# Side-chain changes in a minibinder against a Chromatiaceae copper-binding protein

The starting design is a 63-residue minibinder whose two helices lie across the strands of a copper-binding protein from Chromatiaceae.

Target sequence: MKIRPASLTLASAIALASAGLSPVALAELRDVPVTGAAVTTELTGTVEVVNLDKRMLTIRTPEGEFVVLHVPDEVTRLDEVKIGNTLNVSKTEAVLIDLQKGSDAGTVGMTKEREVARDPGAKPAGAIVDTLTLYGKIEAVDREAATVTVRGPNRTLVFTVEDQALLDSVAPGDGVVATYITAIDGFVTFE

Starting binder: QTEEEDKKLMKEYTKLLREMMKNPKNFVKMRRKNPSLFRKSQKPSQKILKILKEIVRDLFGVV

Predicted structure:
Amino acid sequence: MKIRPASLTLASAIALASAGLSPVALAELRDVPVTGAAVTTELTGTVEVVNLDKRMLTIRTPEGEFVVLHVPDEVTRLDEVKIGNTLNVSKTEAVLIDLQKGSDAGTVGMTKEREVARDPGAKPAGAIVDTLTLYGKIEAVDREAATVTVRGPNRTLVFTVEDQALLDSVAPGDGVVATYITAIDGFVTFE
Amino acid sequence: QTEEEDKKLMKEYTKLLREMMKNPKNFVKMRRKNPSLFRKSQKPSQKILKILKEIVRDLFGVV
């Protein structure tokens, strides 16, 4: 008799542990705090329309849905994409939030970087990775209200911190570093 | 033993994510080596990502 409580419990425990962390409260981040997540979404379809002037592709998914995609200028081989080719695209979004102790905290600000990879081959393939890094600073800790005030480059936010040990471990002048990555990876095949 | 399995899986997830974020040049290369990585069917990651994106969007300010 094979009972599968682990698979259901694992899914529930992962969801509960991840959601139960109140990920925005940074409860698990005492020494080198790390909280983050990433999700990959995939899209596959057959090319039905190619509009080179507008840099748009219309694909038909296996479910019969038509999807219109804008092709960024960084894709240099768009003219090699033909009706009947198969397009495979994946998109990964990821966020990571770290804390830094006061003397290591940088100035409040943000940076953006783009990396482009083009793969050789019979049909176009490549990737675009965008990285957005936010540098924020803790300006106040109200231990009675259990709140932490974080100044970002454009806004200042007040967070309720449910974890008393985390609340006790942070101080004004400490840094918050948030990194947001969007990675788009695509390739075209003949069929 | 389920609690130990969950803790180990979360540690592995966090380690891999940290490695990806430290080296964005190779982000795609790591994804290609692990094609199932962060697939949408892993629902806990979707909920956490949504919350974290909202925090980042709020701190950056939508312009």
């Amino acid at each position: 008799m094979k009972i599968r409580p682990a698979s259901l419990t694992l899914a529930s425990a992962i969801a509960l542990a991840s959601a139960g962390l109140s990920p925005v409260a940074l409860a698990e981040l005492r020494d080198v705090p790390v909280t983050g997540a990433a999700v990959t979404t995939e899209l596959t379809g057959t090319v039905e329309v190619v509009n080179l002037d507008k840099r748009m592709l219309t694909i038909r998914t296996p479910e019969g849905e038509f999807v219109v995609l804008h092709v960024p200028d960084e894709v240099t081989r768009l003219d090699e994409v033909k009706i009947g080719n198969t397009l495979n695209v994946s998109k990964t979004e990821a966020v990571l939030i770290d804390l830094q102790k006061g003397s290591d905290a940088g100035t409040v600000g943000m940076t953006k970087e783009r990396e482009v990879a083009r793969d050789p081959g019979a049909k176009p393939a490549g990737a675009i990775v965008d990285t957005l890094t936010l540098y924020g600073k803790i300006e106040a800790v109200d231990r009675e209200a259990a709140t932490v005030t974080v100044r970002g480059p454009n806004r200042t936010l007040v967070f309720t911190v449910e974890d008393q040990a985390l609340l006790d471990s942070v101080a004004p002048g400490d840094g918050v570093v948030a990194t947001y990555i969007t990675a788009i990876d695509g390739f075209v095949t003949f069929e | 033993q389920t609690e130990e399995e969950d803790k180990k899986l979360m540690k592995e997830y966090t380690k891999l994510l940290r490695e990806m974020m430290k080296n964005p040049k190779n982000f795609v290369k790591m994804r290609r080596k692990n094609p199932s990585l962060f697939r949408k069917s892993q629902k806990p990651s979707q909920k956490i990502l949504k919350i974290l994106k909202e925090i980042v969007r709020d701190l950056f300010g939508v312009v």

The first helix rests on target V34 to A38 and sets binder M21 against target A94 to L96. The second runs from target D185 and T40, past V95, to L157 and P153. All structures and outcomes here are computed, and none is measured. Each round is compared with the parent sequence, the best design up to that point, and every change is made in the binder.

## Round 1

Y13L and Q42N are made together. Y13 lies on target A37 and hydrogen-bonds to the backbone of A38, while Q42 has no steady contact. The modelled interaction gets much stronger, and both changes are carried forward.

L13 rests on target A37 and A38, and N42 remains unengaged. Binder M10 and L17 extend their contacts with this stretch, and T14 gains a hydrogen bond to the target G36 backbone. The smaller leucine may let the helix settle closer, although neither change is tested alone.

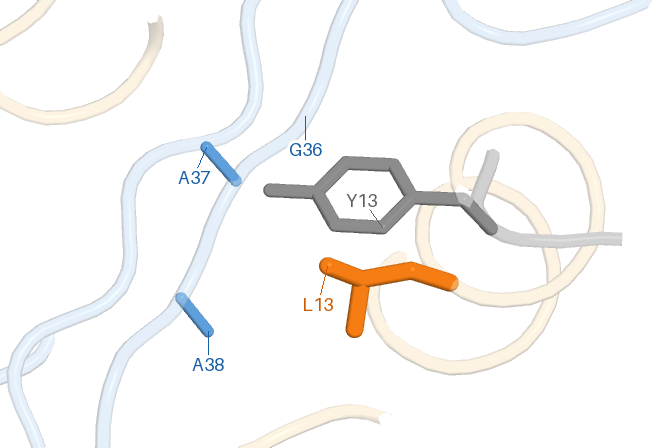
Y13L beside target G36, A37 and A38, with the old side chain gray, the new one orange and target residues blue. These views use one predicted model apiece and draw its polar contacts as dashes; the text goes by what most predictions agree on, which may be fewer bonds.

## Round 2

S45E alters a serine hydrogen-bonded to the target A38 backbone, and L59I a leucine lying against target V150, G152 and L157. The pair is predicted to be severely damaging and is dropped.

No reliable pose emerges, so there are no new contacts to read. Glutamate may be too large for its site, or isoleucine's branch near the backbone may fit poorly.

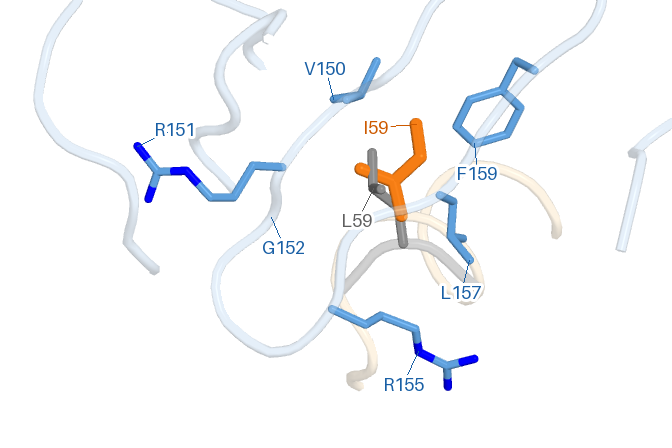
L59I among target V150, G152, L157 and F159.

## Round 3

L17F replaces a leucine that covers target G36, A37 and A38. The variant scores far below the parent sequence, which is retained.

The model cannot place this binder with confidence. Because the change stands alone, the loss belongs to phenylalanine. Glycine and alanine allow a helix to approach closely, probably leaving no room for a ring.

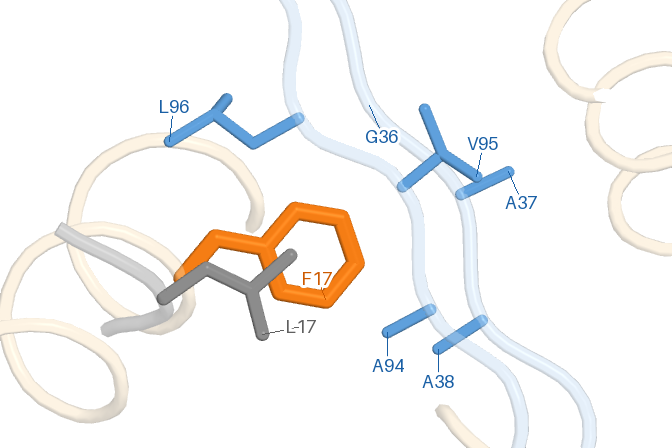
L17F near target G36 to A38 and A94 to L96.

## Round 4

This round combines D6T, K7H and K40N. D6 has no steady partner, K7 grazes target M1, and K40 lies on target V39. The set is predicted to impair binding and is not kept.

T6 stays free, H7 brushes target E28, and N40 still meets V39. Binder F60 loses target G152, but these small differences do not explain the outcome.

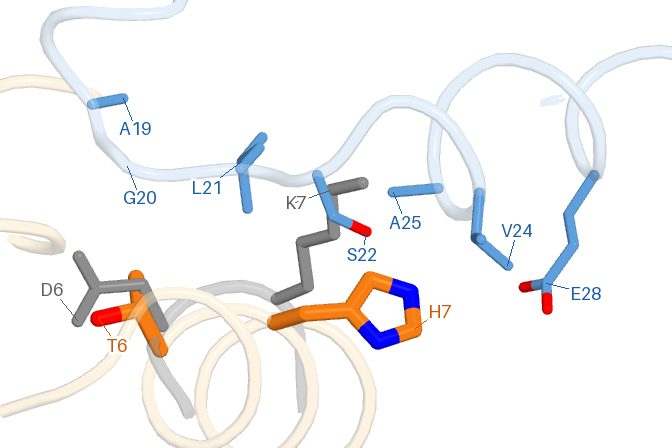
K7H and D6T near target L21, V24, A25 and E28.

## Round 5

I55V shortens a side chain that touches target F159. It is predicted to be tolerated, without benefit, so the parent sequence stands.

Valine still reaches F159, although binder L52 and F60 lose target G36 and G152, respectively. Isoleucine's extra carbon apparently contributes little.

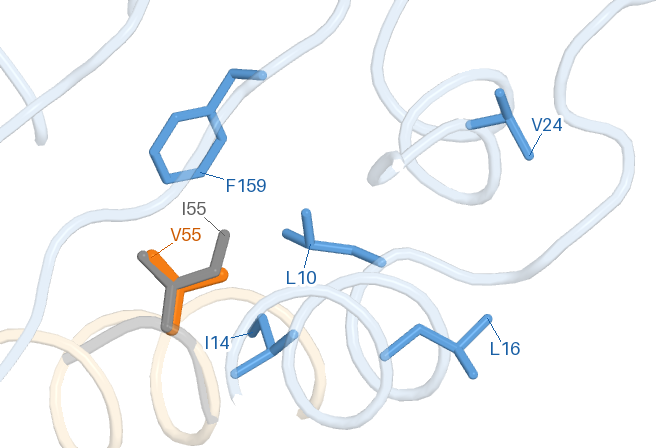
I55V beside target F159, with L10, I14 and L16 also drawn.

## Round 6

I48Y puts an aromatic ring in place of an isoleucine resting on target A37. The change is predicted to improve binding and joins the parent sequence.

Y48 lies against target P33 and V34. Farther along the helix, binder D58 gains a salt bridge to target R30, and the backbones of D58 and L59 hydrogen-bond to target N154. Aromatic rings pack well on proline, and the longer reach may help seat this end of the helix.

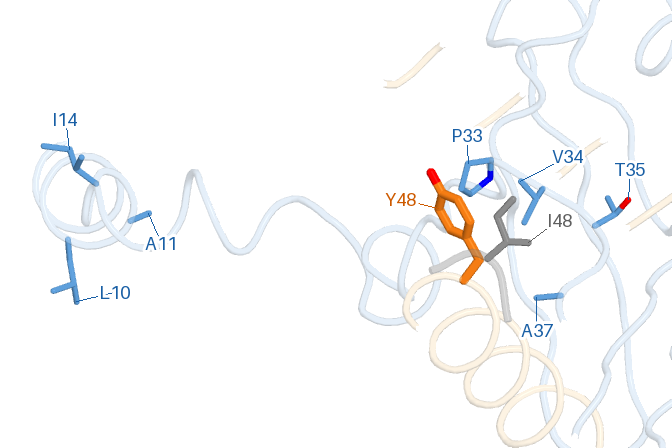
I48Y near target P33, V34, T35 and A37.

## Round 7

M10Y, L52F and L59Y are introduced together. M10 touches target V34 and A37, and L52 covers target V34 to G36 and V95. L59 meets target V150, L157 and F159, with backbone hydrogen bonds to N154 and R155. The modelled interaction gets much weaker, and none is retained.

Y10 only skims target T35 and G36, while F52 shifts toward target I97, A178 and Y180. Y59 keeps target L157 but loses the backbone bonds. The rings probably overfill sites suited to aliphatic chains, though their separate effects are unknown.

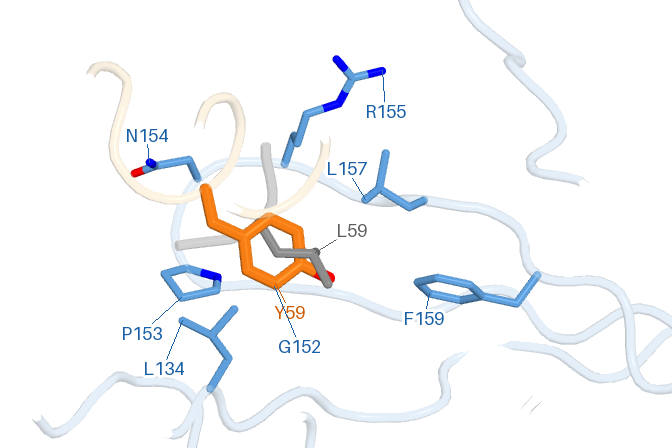
L59Y near target N154, R155, L157 and F159, with the old binder laid onto the new pose.

## Round 8

I55V is tried again, now with Y48 present and I55 still against target F159. The variant scores level with the parent sequence and is not adopted.

V55 keeps that contact, while binder V62 loses target L132. In both backgrounds, either branched hydrophobic residue seems adequate.

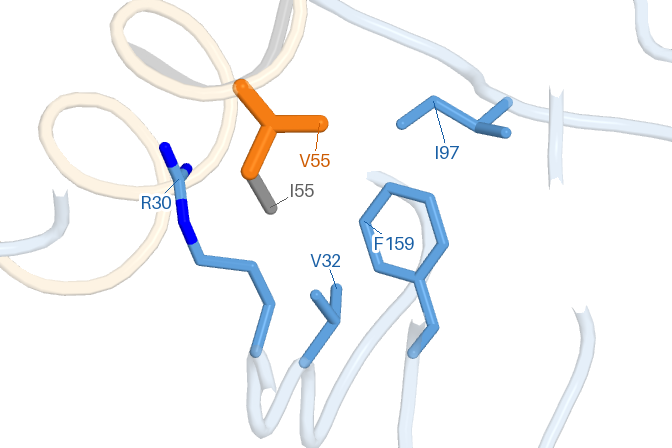
I55V among target R30, V32, I97 and F159.

## Round 9

F38Y is paired with L49A. F38 touches target A38 and T92 and shares a backbone hydrogen bond with T40, while L49 spans target A37, V39 and E93 to V95. The pair is predicted to be harmless but no improvement, and is left behind.

Of the old contacts, Y38 keeps only target A38, and A49 hardly reaches A37 and V39. Binder N42 gains a hydrogen bond to the target T40 backbone, which may compensate. Despite its broad contact, L49 appears dispensable in this combination.

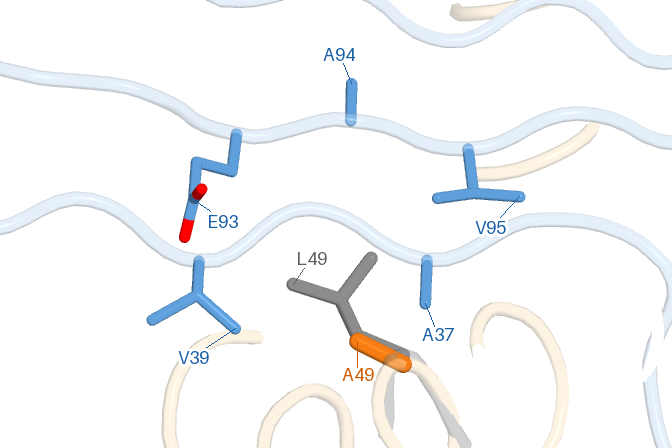
L49A facing target A37, V39 and E93 to V95.

## Round 10

L49Q alters the same leucine, and K53M replaces a lysine that lies on target Y180 and forms a salt bridge with E93. Together they are predicted to be harmful, and the parent sequence is unchanged.

Q49 touches only target A37. M53 meets target V95 and Y180 but cannot form the salt bridge. Since the alanine variant is tolerated, lost packing at 49 is an unlikely explanation by itself. A polar amide on a largely nonpolar patch, or the missing charge, is more plausible.

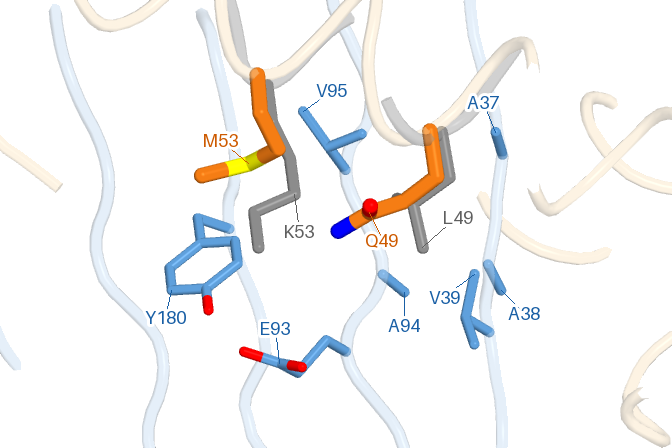
L49Q and K53M near target A37, V39, E93, V95 and Y180.

## Round 11

Y48I reverses the change that reaches target P33 and V34, while K53F replaces the lysine paired with target E93. This variant scores far below the parent sequence and is discarded.

I48 returns to target A37, binder D58 loses its backbone bond to target N154, and F53 touches only target Y180. Round 6 suggests that the reversal explains part of the loss, and the missing salt bridge may add to it.

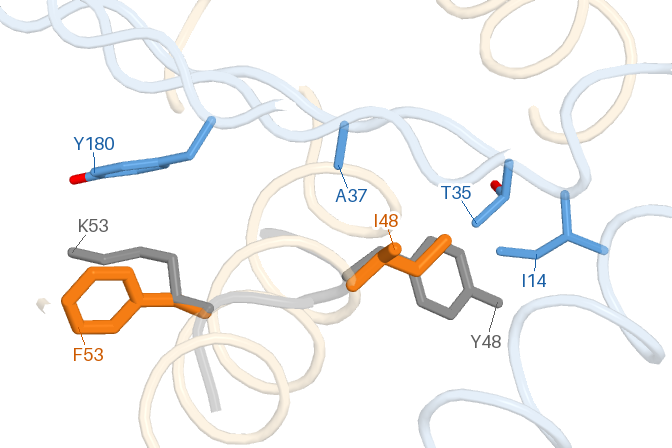
Y48I and K53F near target T35, A37 and Y180, with the old binder laid onto the new pose.

## Round 12

The changes are S45R, E54R and D58E. S45 hydrogen-bonds to the target A38 backbone, and E54 grazes target R30. D58 forms salt bridges with target R30 and R155 and a backbone bond to N154. The modelled interaction gets weaker, so all are dropped.

R45 merely brushes target A37 to V39, R54 has no steady partner, and E58 keeps R30 and N154 but loses R155. That lost bridge, a positive charge near R30, or crowding at 45 could each contribute.

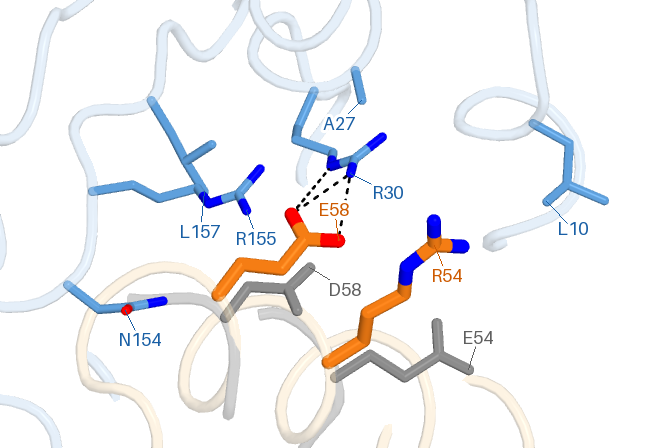
D58E and E54R near target R30, N154 and R155.

## Round 13

R18K, L49Q and F60D are combined. R18 lies on target L96 and pairs with D98, L49 spans target A37, V39 and E93 to V95, and F60 covers target L134 to G136 and P153. The set is predicted to impair binding severely and is rejected.

The pose shifts. K18 touches target P33 and L96 without the salt bridge, and neither Q49 nor D60 holds a steady contact. Replacing a ring with a charge on a nonpolar surface is a likely cost, but it is not isolated.

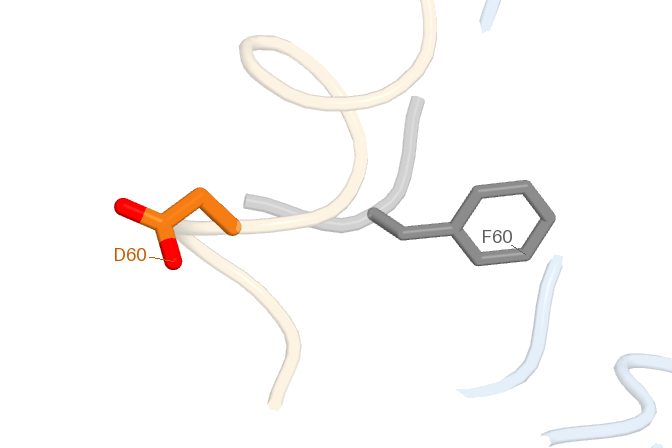
F60D, with the old binder laid onto the new pose and no target residue close enough to draw.

## Round 14

S45A removes the hydroxyl that hydrogen-bonds to the target A38 backbone. The modelled interaction is essentially unchanged, and the parent sequence keeps serine.

A45 lightly touches target A37 to V39, and binder L52 gains target A37. The hydrogen bond thus seems unnecessary. Small size may matter more, which would fit the predicted losses in the glutamate and arginine variants.

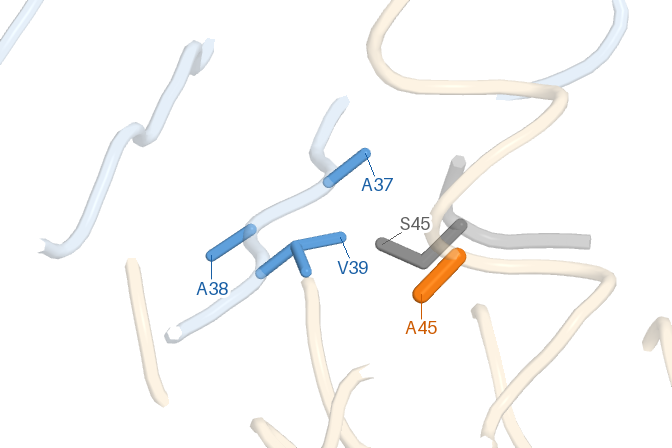
S45A beside target A37, A38 and V39.

## Round 15

L52M replaces the leucine lying on target V34 to G36 and V95. The change is predicted to be damaging and is not carried forward.

M52 reaches target I97 but gives up V34, as phenylalanine does in round 7. Leucine's compact, branched shape probably fits between these strands better than either alternative.

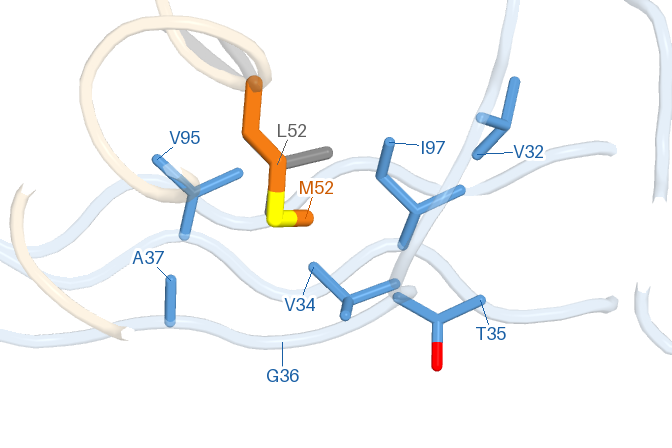
L52M among target V34 to G36, V95 and I97.

## Round 16

E12K and P35E alter residues with no steady target contact, and S45A again removes the hydrogen bond to target A38. The combination scores above the parent sequence and replaces it.

K12 remains free, A45 brushes target A37 to V39, and E35 sits near the like charge of target E42. Binder N42 now touches target V39 and bonds to the T40 backbone, which binder F38 releases. Because S45A alone is predicted to be neutral, the other changes probably contribute. Removing proline may relax the helix, but the contacts offer no clear explanation.

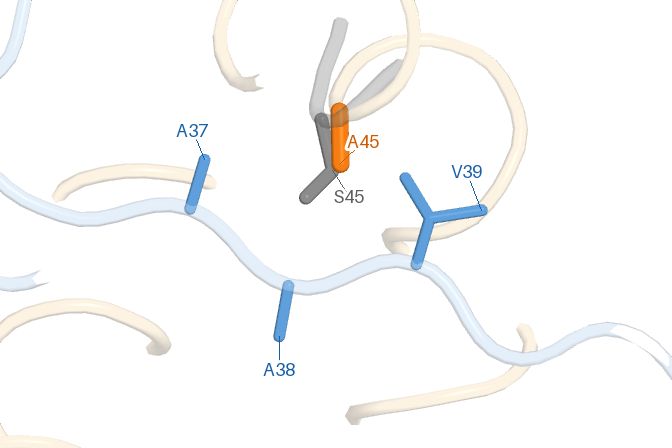
S45A alongside target A37 to V39.

## Round 17

N42Q lengthens the residue that touches target V39 and T40 and bonds to the T40 backbone. L49F enlarges the leucine over target A37, V39 and E93 to V95. The pair is predicted to be tolerated with no gain, and is not adopted.

Q42 keeps the hydrogen bond but loses the packing, while F49 retains leucine's partners and adds target Y180. Position 49 appears to accept nonpolar side chains of very different sizes.

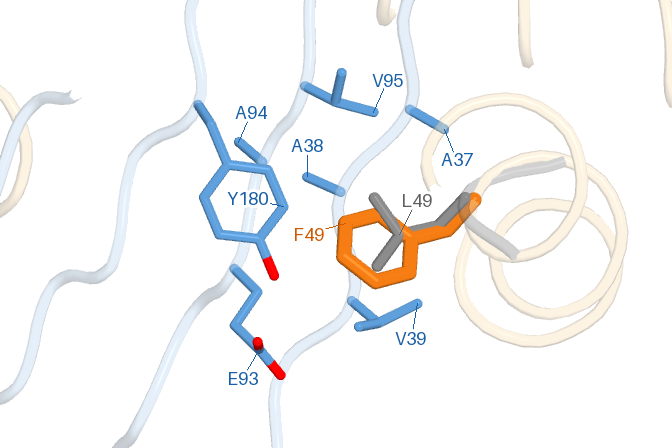
L49F near target A37, V39, E93 to V95 and Y180.

## Round 18

P24M replaces a loop proline that touches target T131. The variant scores about the same as the parent sequence, which stays.

M24 meets target I181 instead, while binder M21 and F27 lose target A94. The exchange of nonpolar contacts seems roughly even.

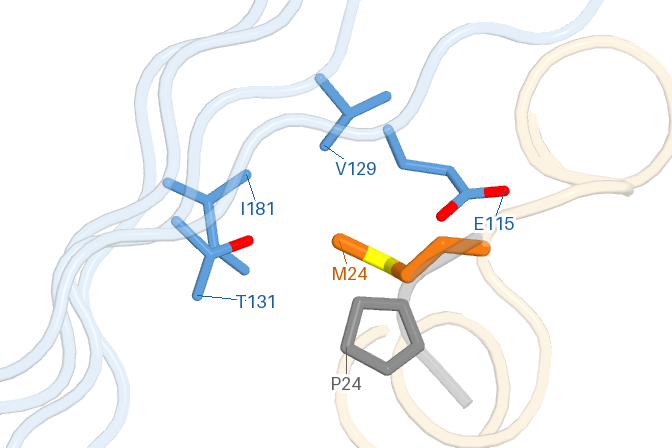
P24M near target E115, V129, T131 and I181.

## The final design and what the target wants

The best design comes from round 16 and carries E12K, Y13L, P35E, Q42N, S45A and I48Y. Its modelled interface is confident, and it is predicted to bind far better than the starting design.

Final binder: QTEEEDKKLMKKLTKLLREMMKNPKNFVKMRRKNESLFRKSNKPAQKYLKILKEIVRDLFGVV

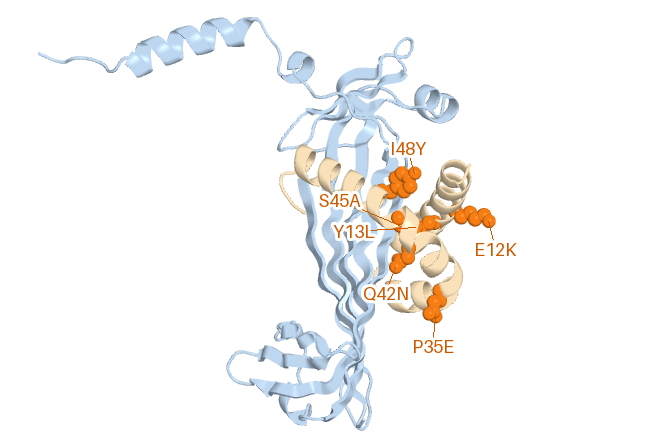
The final complex, with the target pale blue, the binder pale orange and side chains that differ from the start as orange spheres.

The predictions favor close, nonpolar packing along target P33 to A38. This means leucine at binder positions 17 and 52, probably leucine at 13, and tyrosine at 48 to reach the target proline. Binder M21 and F27 cover the patch around target A94 and I181, although neither is varied.

Combined changes give less certain support for keeping L59 against target L157 and F159, and F60 over target L134 to G136. The same caution applies to the salt bridges from binder R18 to target D98, K53 to E93, and D58 to R30.

In the models, binder position 45 suits a small residue, 49 a nonpolar one of almost any size, and 55 either isoleucine or valine. The clearest changes to avoid are phenylalanine at 17 and methionine at 52. Long charged residues at 45, glutamine at 49, aromatic rings at 10, 52 or 59, and aspartate at 60 appear only in combinations predicted to weaken binding.